Designing a minibinder against a maleylpyruvate isomerase domain protein

The starting design was a helical minibinder of 75 residues, set against a mycothiol-dependent maleylpyruvate isomerase metal-binding domain-containing protein. All structures and binding changes described here came from computation, and none was measured.

Target sequence: MSEIVPDQKNWTFVLESICPECQYDVRTVSVSDVIEQLPDAIQRYEAALAGPEVRVRTNPARWSVQEYVTHVAHMLVVMNHRLDLMLEQDDPTFPNWDQDQAANEGNYNALDTDEVIRQLHQASTGYTDKLGSIDEDSYSRRGLRSNGSAFTVETLNQYAWHDVVHHLWDLESVDA

Starting binder sequence: MKYVSLKELKERLGAENLKELLKAVTKGKQPSPKVKAKIKKEFGKDAEDYIFGQAELFVAFDFESDDDIDAYLKN

Here is the predicted structure of the unmutated complex.
Amino acid sequence: MSEIVPDQKNWTFVLESICPECQYDVRTVSVSDVIEQLPDAIQRYEAALAGPEVRVRTNPARWSVQEYVTHVAHMLVVMNHRLDLMLEQDDPTFPNWDQDQAANEGNYNALDTDEVIRQLHQASTGYTDKLGSIDEDSYSRRGLRSNGSAFTVETLNQYAWHDVVHHLWDLESVDA
Amino acid sequence: MKYVSLKELKERLGAENLKELLKAVTKGKQPSPKVKAKIKKEFGKDAEDYIFGQAELFVAFDFESDDDIDAYLKN
Repeated sequence: MSEIVPDQKNWTFVLESICPECQYDVRTVSVSDVIEQLPDAIQRYEAALAGPEVRVRTNPARWSVQEYVTHVAHMLVVMNHRLDLMLEQDDPTFPNWDQDQAANEGNYNALDTDEVIRQLHQASTGYTDKLGSIDEDSYSRRGLRSNGSAFTVETLNQYAWHDVVHHLWDLESVDA
Repeated sequence: MKYVSLKELKERLGAENLKELLKAVTKGKQPSPKVKAKIKKEFGKDAEDYIFGQAELFVAFDFESDDDIDAYLKN
């Protein structure tokens, strides 16, 4: 059967322009904006999991609902740790995280949906707690992803937030 | 690279190396060169990023505290 073609696009362009797919612009989004808005985004993801056929790729070119939600939960954990590295070290290089490989190897549709919900809430609470703990003087601290992309604490957060919003668009606008 | 369970990671890295890996994650740090070399030996030269990502997920979802990590890996 067909599989999702890996996305080889470097998504860091969203830090410099409006996303041409979901039309969201993260460039003016602050750390406090994300803290305030993430709980609503998480509720919308949970609502999507209450729908039918959440474990099935009903469009073979796209992930299932459960795969998107699991990805977002795991992405928030990974980004939380990237923030830690940037706060604890001067100019760290941190690992790239291959989201397509993680999804294929993680077998996301085999997870219990209640466990996916637990992971989503735990990851989001951990992420907002992390963001709230960061002193504003630290927002400019830097990091380099192993694939060459450069970030600050602020832009890594914007990058992560785009991913949250983008996949809500996937679930609510494209699949609806 | 094939999914690696927490149990398999313990078996292949050993309790000491796995403890160091998980503790590095909890401290916002990367693991030591010794642990990185063991990952490379057990899982291949290109596996470090994937194994590190799995460790991040295990710390987040499988343990509530450093004490839980210590208990799981108690010798």

The binder met the target mainly through its fourth helix. There, Asp49, Tyr50 and Phe52 lay against a patch comprising the target's Pro95, Asn96, Gln101, Glu105 and His81. The binder's Glu56, Leu57, Ala60 and Phe61 continued across the target helix bearing His74, Val77 and His81 to the one bearing Gln122. The binder's Val25 and Gln30 added contacts from outside the fourth helix. Each variant was made from the best design so far, called the working design, and compared with it.

1. The first variant changed the binder's leucine 57 to tyrosine. The leucine had packed against the target's His74 and Val77. Predicted binding fell sharply, and the starting design was kept. The variant could not be placed on the target with confidence, so its contacts were unknown. A long, rigid ring with a polar tip probably did not fit the space that leucine filled.

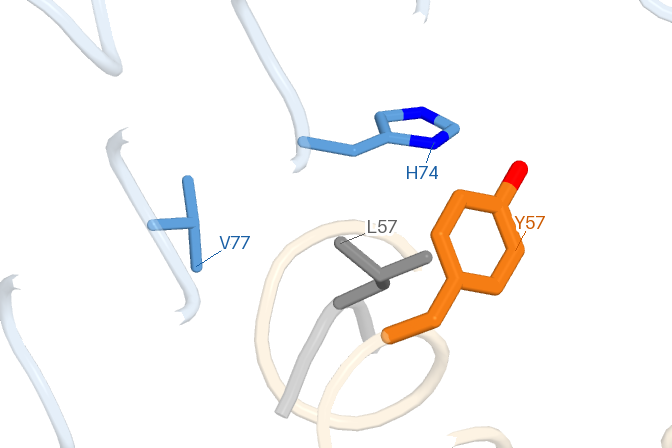
Leucine 57 to tyrosine beside the target's His74 and Val77, with the old side chain in gray, the new one in orange and target residues in blue. Dashes in these pictures mark polar contacts in a single prediction; some don't hold up in repeat predictions, and the text doesn't count them.

2. Two binder mutations came together: lysine 2 to valine and phenylalanine 52 to leucine. The lysine had only grazed the target's Glu105, while the phenylalanine rested on its His81 and Pro95. The pair was predicted to make the binder bind much worse and was discarded. No reliable complex emerged. Flat aromatic rings pack well against histidine and proline, which made the lost ring the likelier cause, but neither mutation was tested alone.

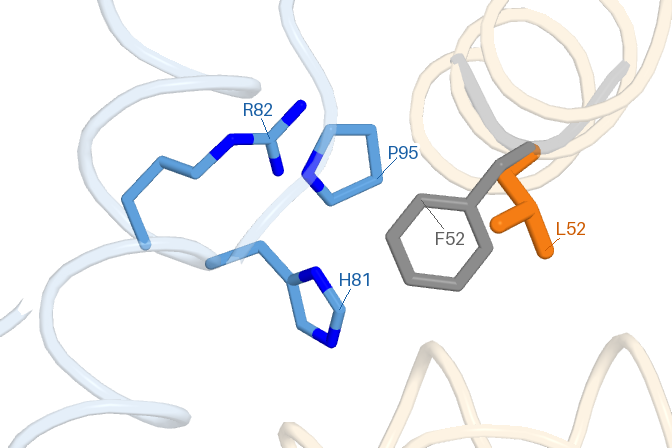
Phenylalanine 52 to leucine, overlaid on the earlier pose, with the target's His81, Arg82 and Pro95.

3. This variant changed lysine 29 to arginine and glutamate 56 to glycine. The binder's lysine had brushed the target's His81, Leu85 and Gln89. Its glutamate had packed on and hydrogen-bonded to the target's His81 and formed a salt bridge with Arg82. For predicted binding, the combination was highly detrimental, and it was dropped. The binder's position became uncertain. Glycine removes side-chain contacts and tends to weaken a helix, although the arginine may also have contributed.

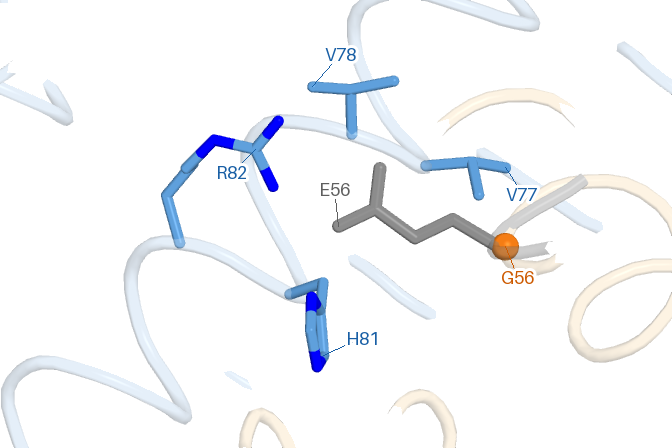
Glutamate 56 to glycine, overlaid on the earlier pose, with the target's Val77, Val78, His81 and Arg82.

4. Next came tyrosine 50 to phenylalanine together with glutamate 56 to methionine. The binder's tyrosine had lain against the target's Gln101 and Glu105, and its glutamate had engaged His81 and Arg82. Predicted affinity improved, and this became the working design. Phe50 kept the tyrosine's partners, while Met56 gave up the polar bonds and packed on the target's Val78 and His81. Elsewhere, the binder's Lys2 gained a backbone hydrogen bond with the target's Glu105, and Asp49 gained packing on the target's Asn96, while the binder's Val25 lost its hold on His81. Nonpolar packing may have been worth more than the salt bridge, but this variant could not separate the two mutations.

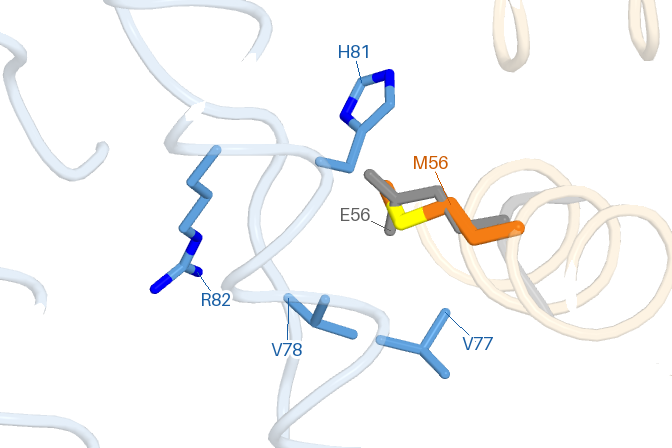
Glutamate 56 to methionine, with the target's Val77, Val78, His81 and Arg82.

5. The binder's phenylalanine 61 was changed to threonine. Its ring had sat among the target's His74, Val77, Gln119, Gln122 and Ala123, with a backbone hydrogen bond to Arg118. Computed affinity was severely compromised, so phenylalanine stayed. The modelling gave no trustworthy placement. A small, polar side chain presumably left this pocket between helices unfilled.

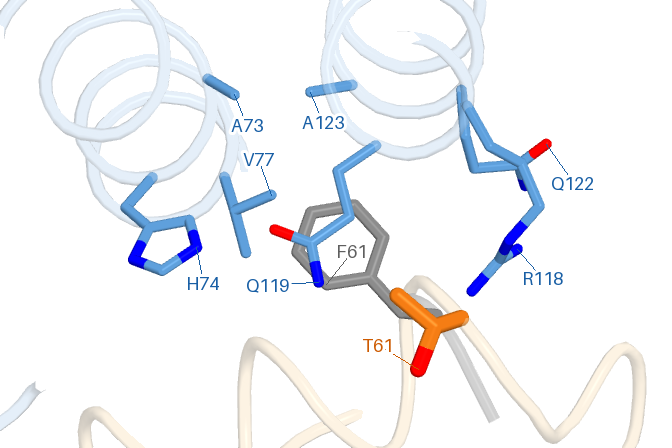
Phenylalanine 61 to threonine, overlaid on the earlier pose, with target residues including His74, Val77, Gln119 and Gln122.

6. In the binder's second helix, threonine 26 was changed to valine. The threonine had made no lasting contact with the target. Following this mutation, the binder was predicted to bind more strongly, and Val26 was carried forward. The valine made no steady contact either, and the bond between the binder's Lys2 and the target's Glu105 disappeared. The contacts did not explain the gain, though replacing a hydroxyl with a methyl may have suited the binder's own fold.

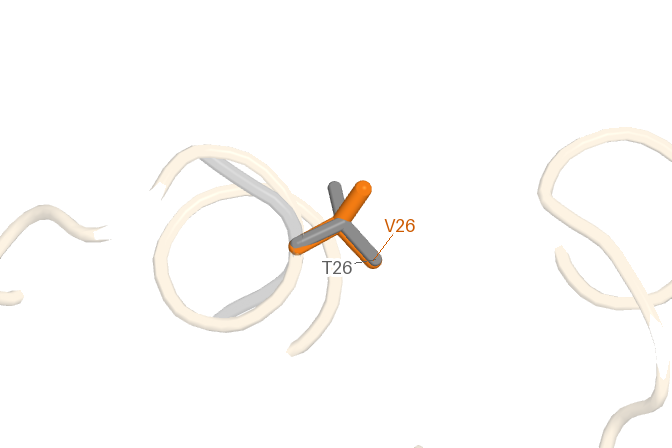
Threonine 26 to valine, with no target residue near enough to show.

7. The binder's methionine 56, which packed on the target's Val78 and His81, was changed to lysine. Modelled binding was greatly reduced, and methionine was retained. No dependable pose was found. Lysine is similarly long and flexible, but it would bring a positive charge close to the target's nonpolar Val78 and positive Arg82. That repulsion would also explain why glutamate had been tolerated where lysine was not.

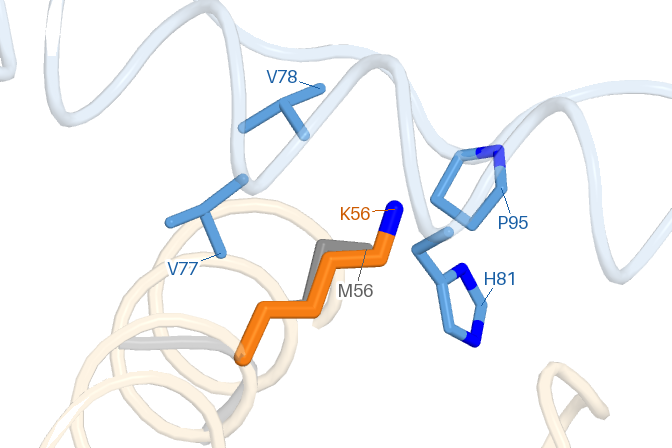
Methionine 56 to lysine, overlaid on the earlier pose, with the target's Val77, Val78, His81 and Pro95.

8. In the binder's third helix, valine 35, which had no regular partner on the target, was changed to isoleucine. The mutation was predicted to make the design bind better, and it joined the working design. Isoleucine likewise stayed clear of the target. Its extra carbon might have improved packing within the binder, but nothing at the interface accounted for the result.

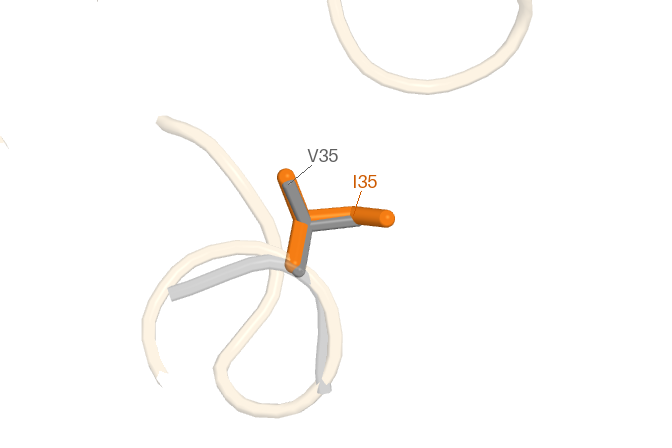
Valine 35 to isoleucine, with no target residue close by.

9. In the same helix, lysine 41 was changed to glutamate. The lysine had not touched the target consistently. As far as predicted binding went, the mutation was about neutral, and it was not adopted. The glutamate found no steady partner either, which suggested that charge mattered little at this position.

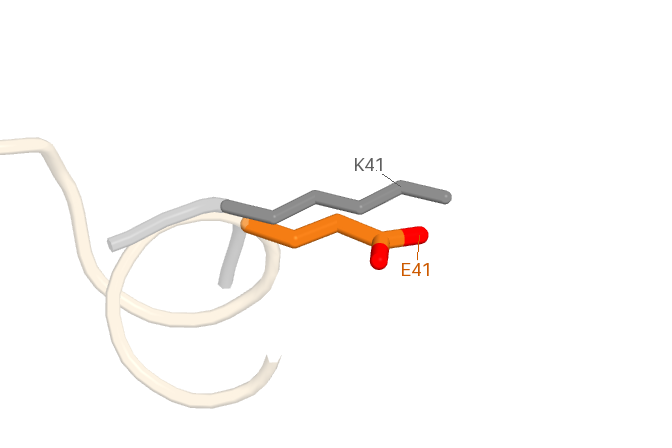
Lysine 41 to glutamate, with no target residue in range.

10. The binder's phenylalanine 50, lying against the target's Gln101 and Glu105, was changed to arginine. Expected affinity was roughly maintained, and the working design kept phenylalanine. Arginine replaced the packing with a salt bridge to the target's Glu105. This polar patch apparently accepted either a ring against its side chains or a complementary charge.

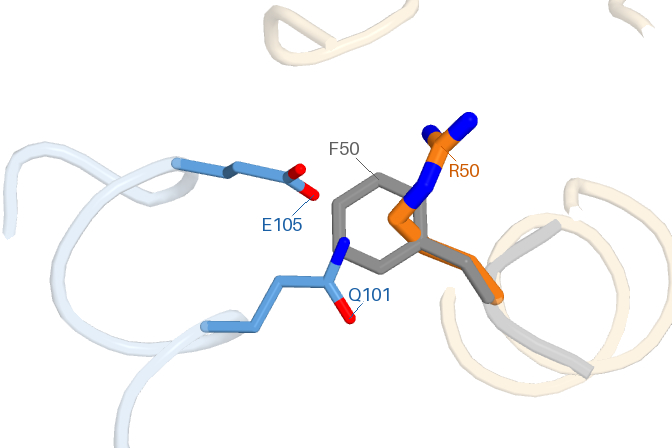
Phenylalanine 50 to arginine, with the target's Gln101 and Glu105.

11. The binder's valine 25 was changed to serine. By this stage the valine only skimmed the target's His81. Predicted affinity was badly compromised, and the mutation was rejected. The complex could no longer be modelled with confidence. So light a contact hardly explained the loss; the valine may have helped pack the second helix into the binder, a job for which small, polar serine is ill suited.

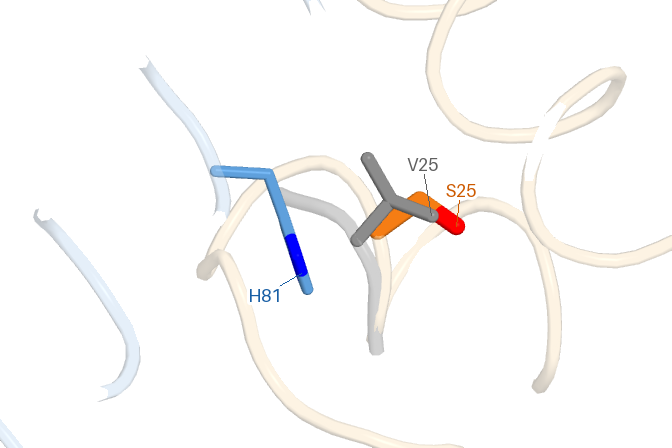
Valine 25 to serine, overlaid on the earlier pose, with the target's His81.

12. The binder's aspartate 49 was changed to leucine. The aspartate had packed on the target's Pro95 and Asn96 and hydrogen-bonded to the backbone of Asn96. After this mutation, the binder was expected to bind far more weakly, so aspartate stayed. Leucine kept only the Pro95 contact. The binder also lost the backbone hydrogen bond between its Lys29 and the target's His81, and the packing of its Phe50 and Phe52 on the target's Gln101 and Pro95, respectively. Aspartate's bond to the target loop, which a leucine side chain cannot make, probably held its neighbors in register.

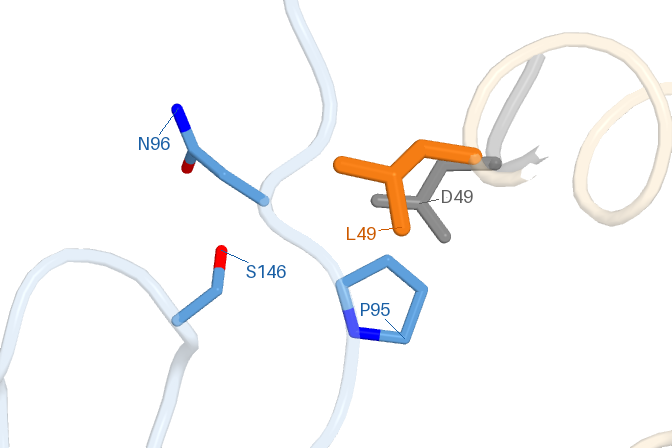
Aspartate 49 to leucine, with the target's Pro95, Asn96 and Ser146.

13. The binder's phenylalanine 61, seated in the pocket between the target's His74, Val77, Gln119, Gln122 and Ala123, was changed to tyrosine. Predicted binding dropped steeply, and the working design was unchanged. No convincing placement remained. Tyrosine adds only a hydroxyl, so the pocket probably lacked room or a partner for it. Together with the threonine variant, this pointed to a need for a closely fitting, nonpolar side chain.

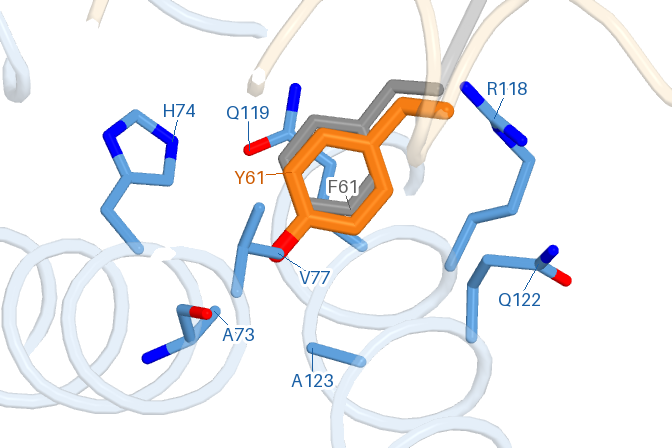
Phenylalanine 61 to tyrosine, overlaid on the earlier pose, with target residues including Ala73, His74, Val77 and Ala123.

14. In a binder loop, glutamine 30 was changed to valine. The glutamine had packed on the target's Leu85 and hydrogen-bonded to the backbone of Thr93. The mutation was computed to make the design bind better and was carried forward. Valine gave up the hydrogen bond but packed on both Leu85 and Pro95 of the target. A compact, nonpolar side chain probably suited these hydrophobic neighbors better than a flexible amide.

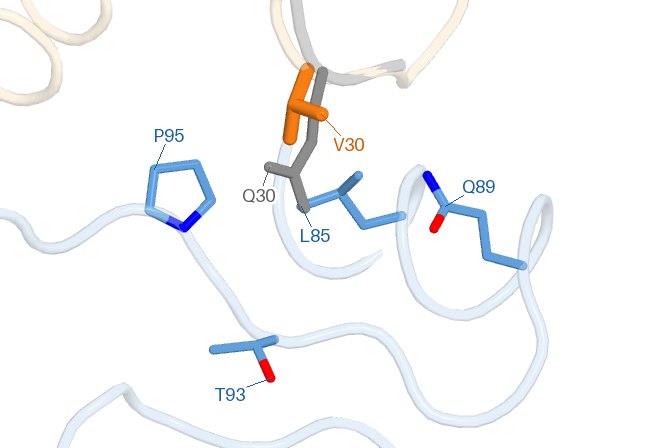
Glutamine 30 to valine, with the target's Leu85, Gln89, Thr93 and Pro95.

15. Phenylalanine 61 to tyrosine was tried again, now with Val30 in the binder. The phenylalanine still occupied the same target pocket, including His74 and Val77. For predicted binding, the mutation was strongly detrimental, and it was discarded. The pose was again unreliable, suggesting that better packing in the loop could not offset a poor fit here.

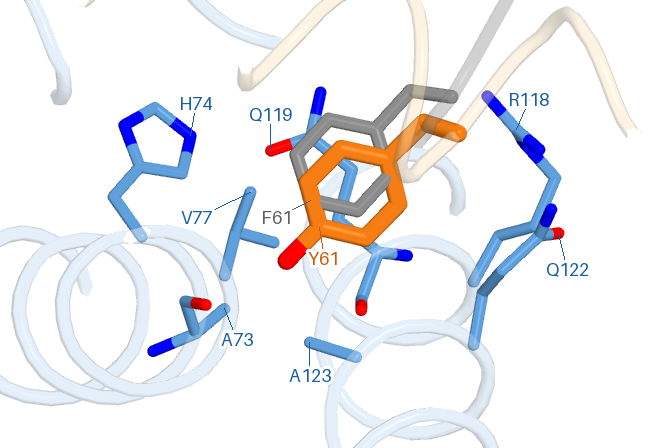
Phenylalanine 61 to tyrosine, overlaid on the preceding design's pose, with target residues including His74, Val77, Gln122 and Ala123.

16. The binder's phenylalanine 50, still against the target's Gln101 and Glu105, was changed back to tyrosine. Predicted affinity held about level, and phenylalanine was kept. Tyrosine packed on the same residues, although the binder's Asp49 lost its contact with the target's Pro95 and its hydrogen bond to Asn96. The hydroxyl seemed to matter little, which suggested that Met56 had supplied the gain in variant 4. The result also cautioned against attributing the loss in variant 12 to that hydrogen bond alone.

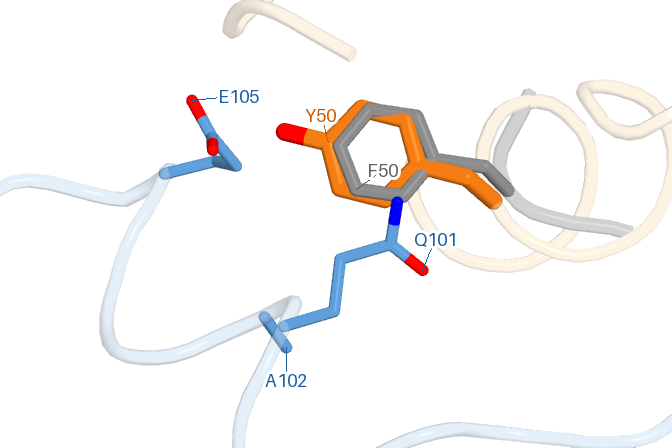
Phenylalanine 50 to tyrosine, with the target's Gln101, Ala102 and Glu105.

The best design was variant 14, which carried threonine 26 to valine, glutamine 30 to valine, valine 35 to isoleucine, tyrosine 50 to phenylalanine and glutamate 56 to methionine. It was predicted to bind far better than the starting design, with a confidently modelled interface.

Final binder sequence: MKYVSLKELKERLGAENLKELLKAVVKGKVPSPKIKAKIKKEFGKDAEDFIFGQAMLFVAFDFESDDDIDAYLKN

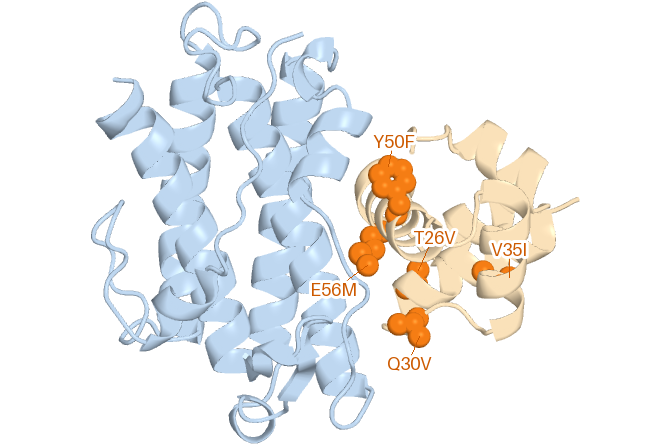
The final complex, with the target in pale blue, the binder in pale orange and the side chains that differ from the start as orange spheres.

Overall, the predictions favored a closely fitted, mostly nonpolar face on the binder's fourth helix. They favored Phe61 in the target pocket around His74, Val77 and Ala123, Leu57 beside it, and Met56 against the target's Val78 and His81. Phe52 lay on the target's His81 and Pro95 and seemed worth keeping, though it was never changed alone. At the target's loop, the preferred binder residues were polar Asp49 by Asn96 and nonpolar Val30 by Leu85 and Pro95. Binder position 50 accepted phenylalanine, tyrosine or arginine, and nonpolar Val25, Val26 and Ile35 were favored despite little or no contact with the target. The predictions argued against tyrosine at 57, threonine or tyrosine at 61, lysine at 56, leucine at 49 and serine at 25, and, less certainly, against glycine at 56 and leucine at 52.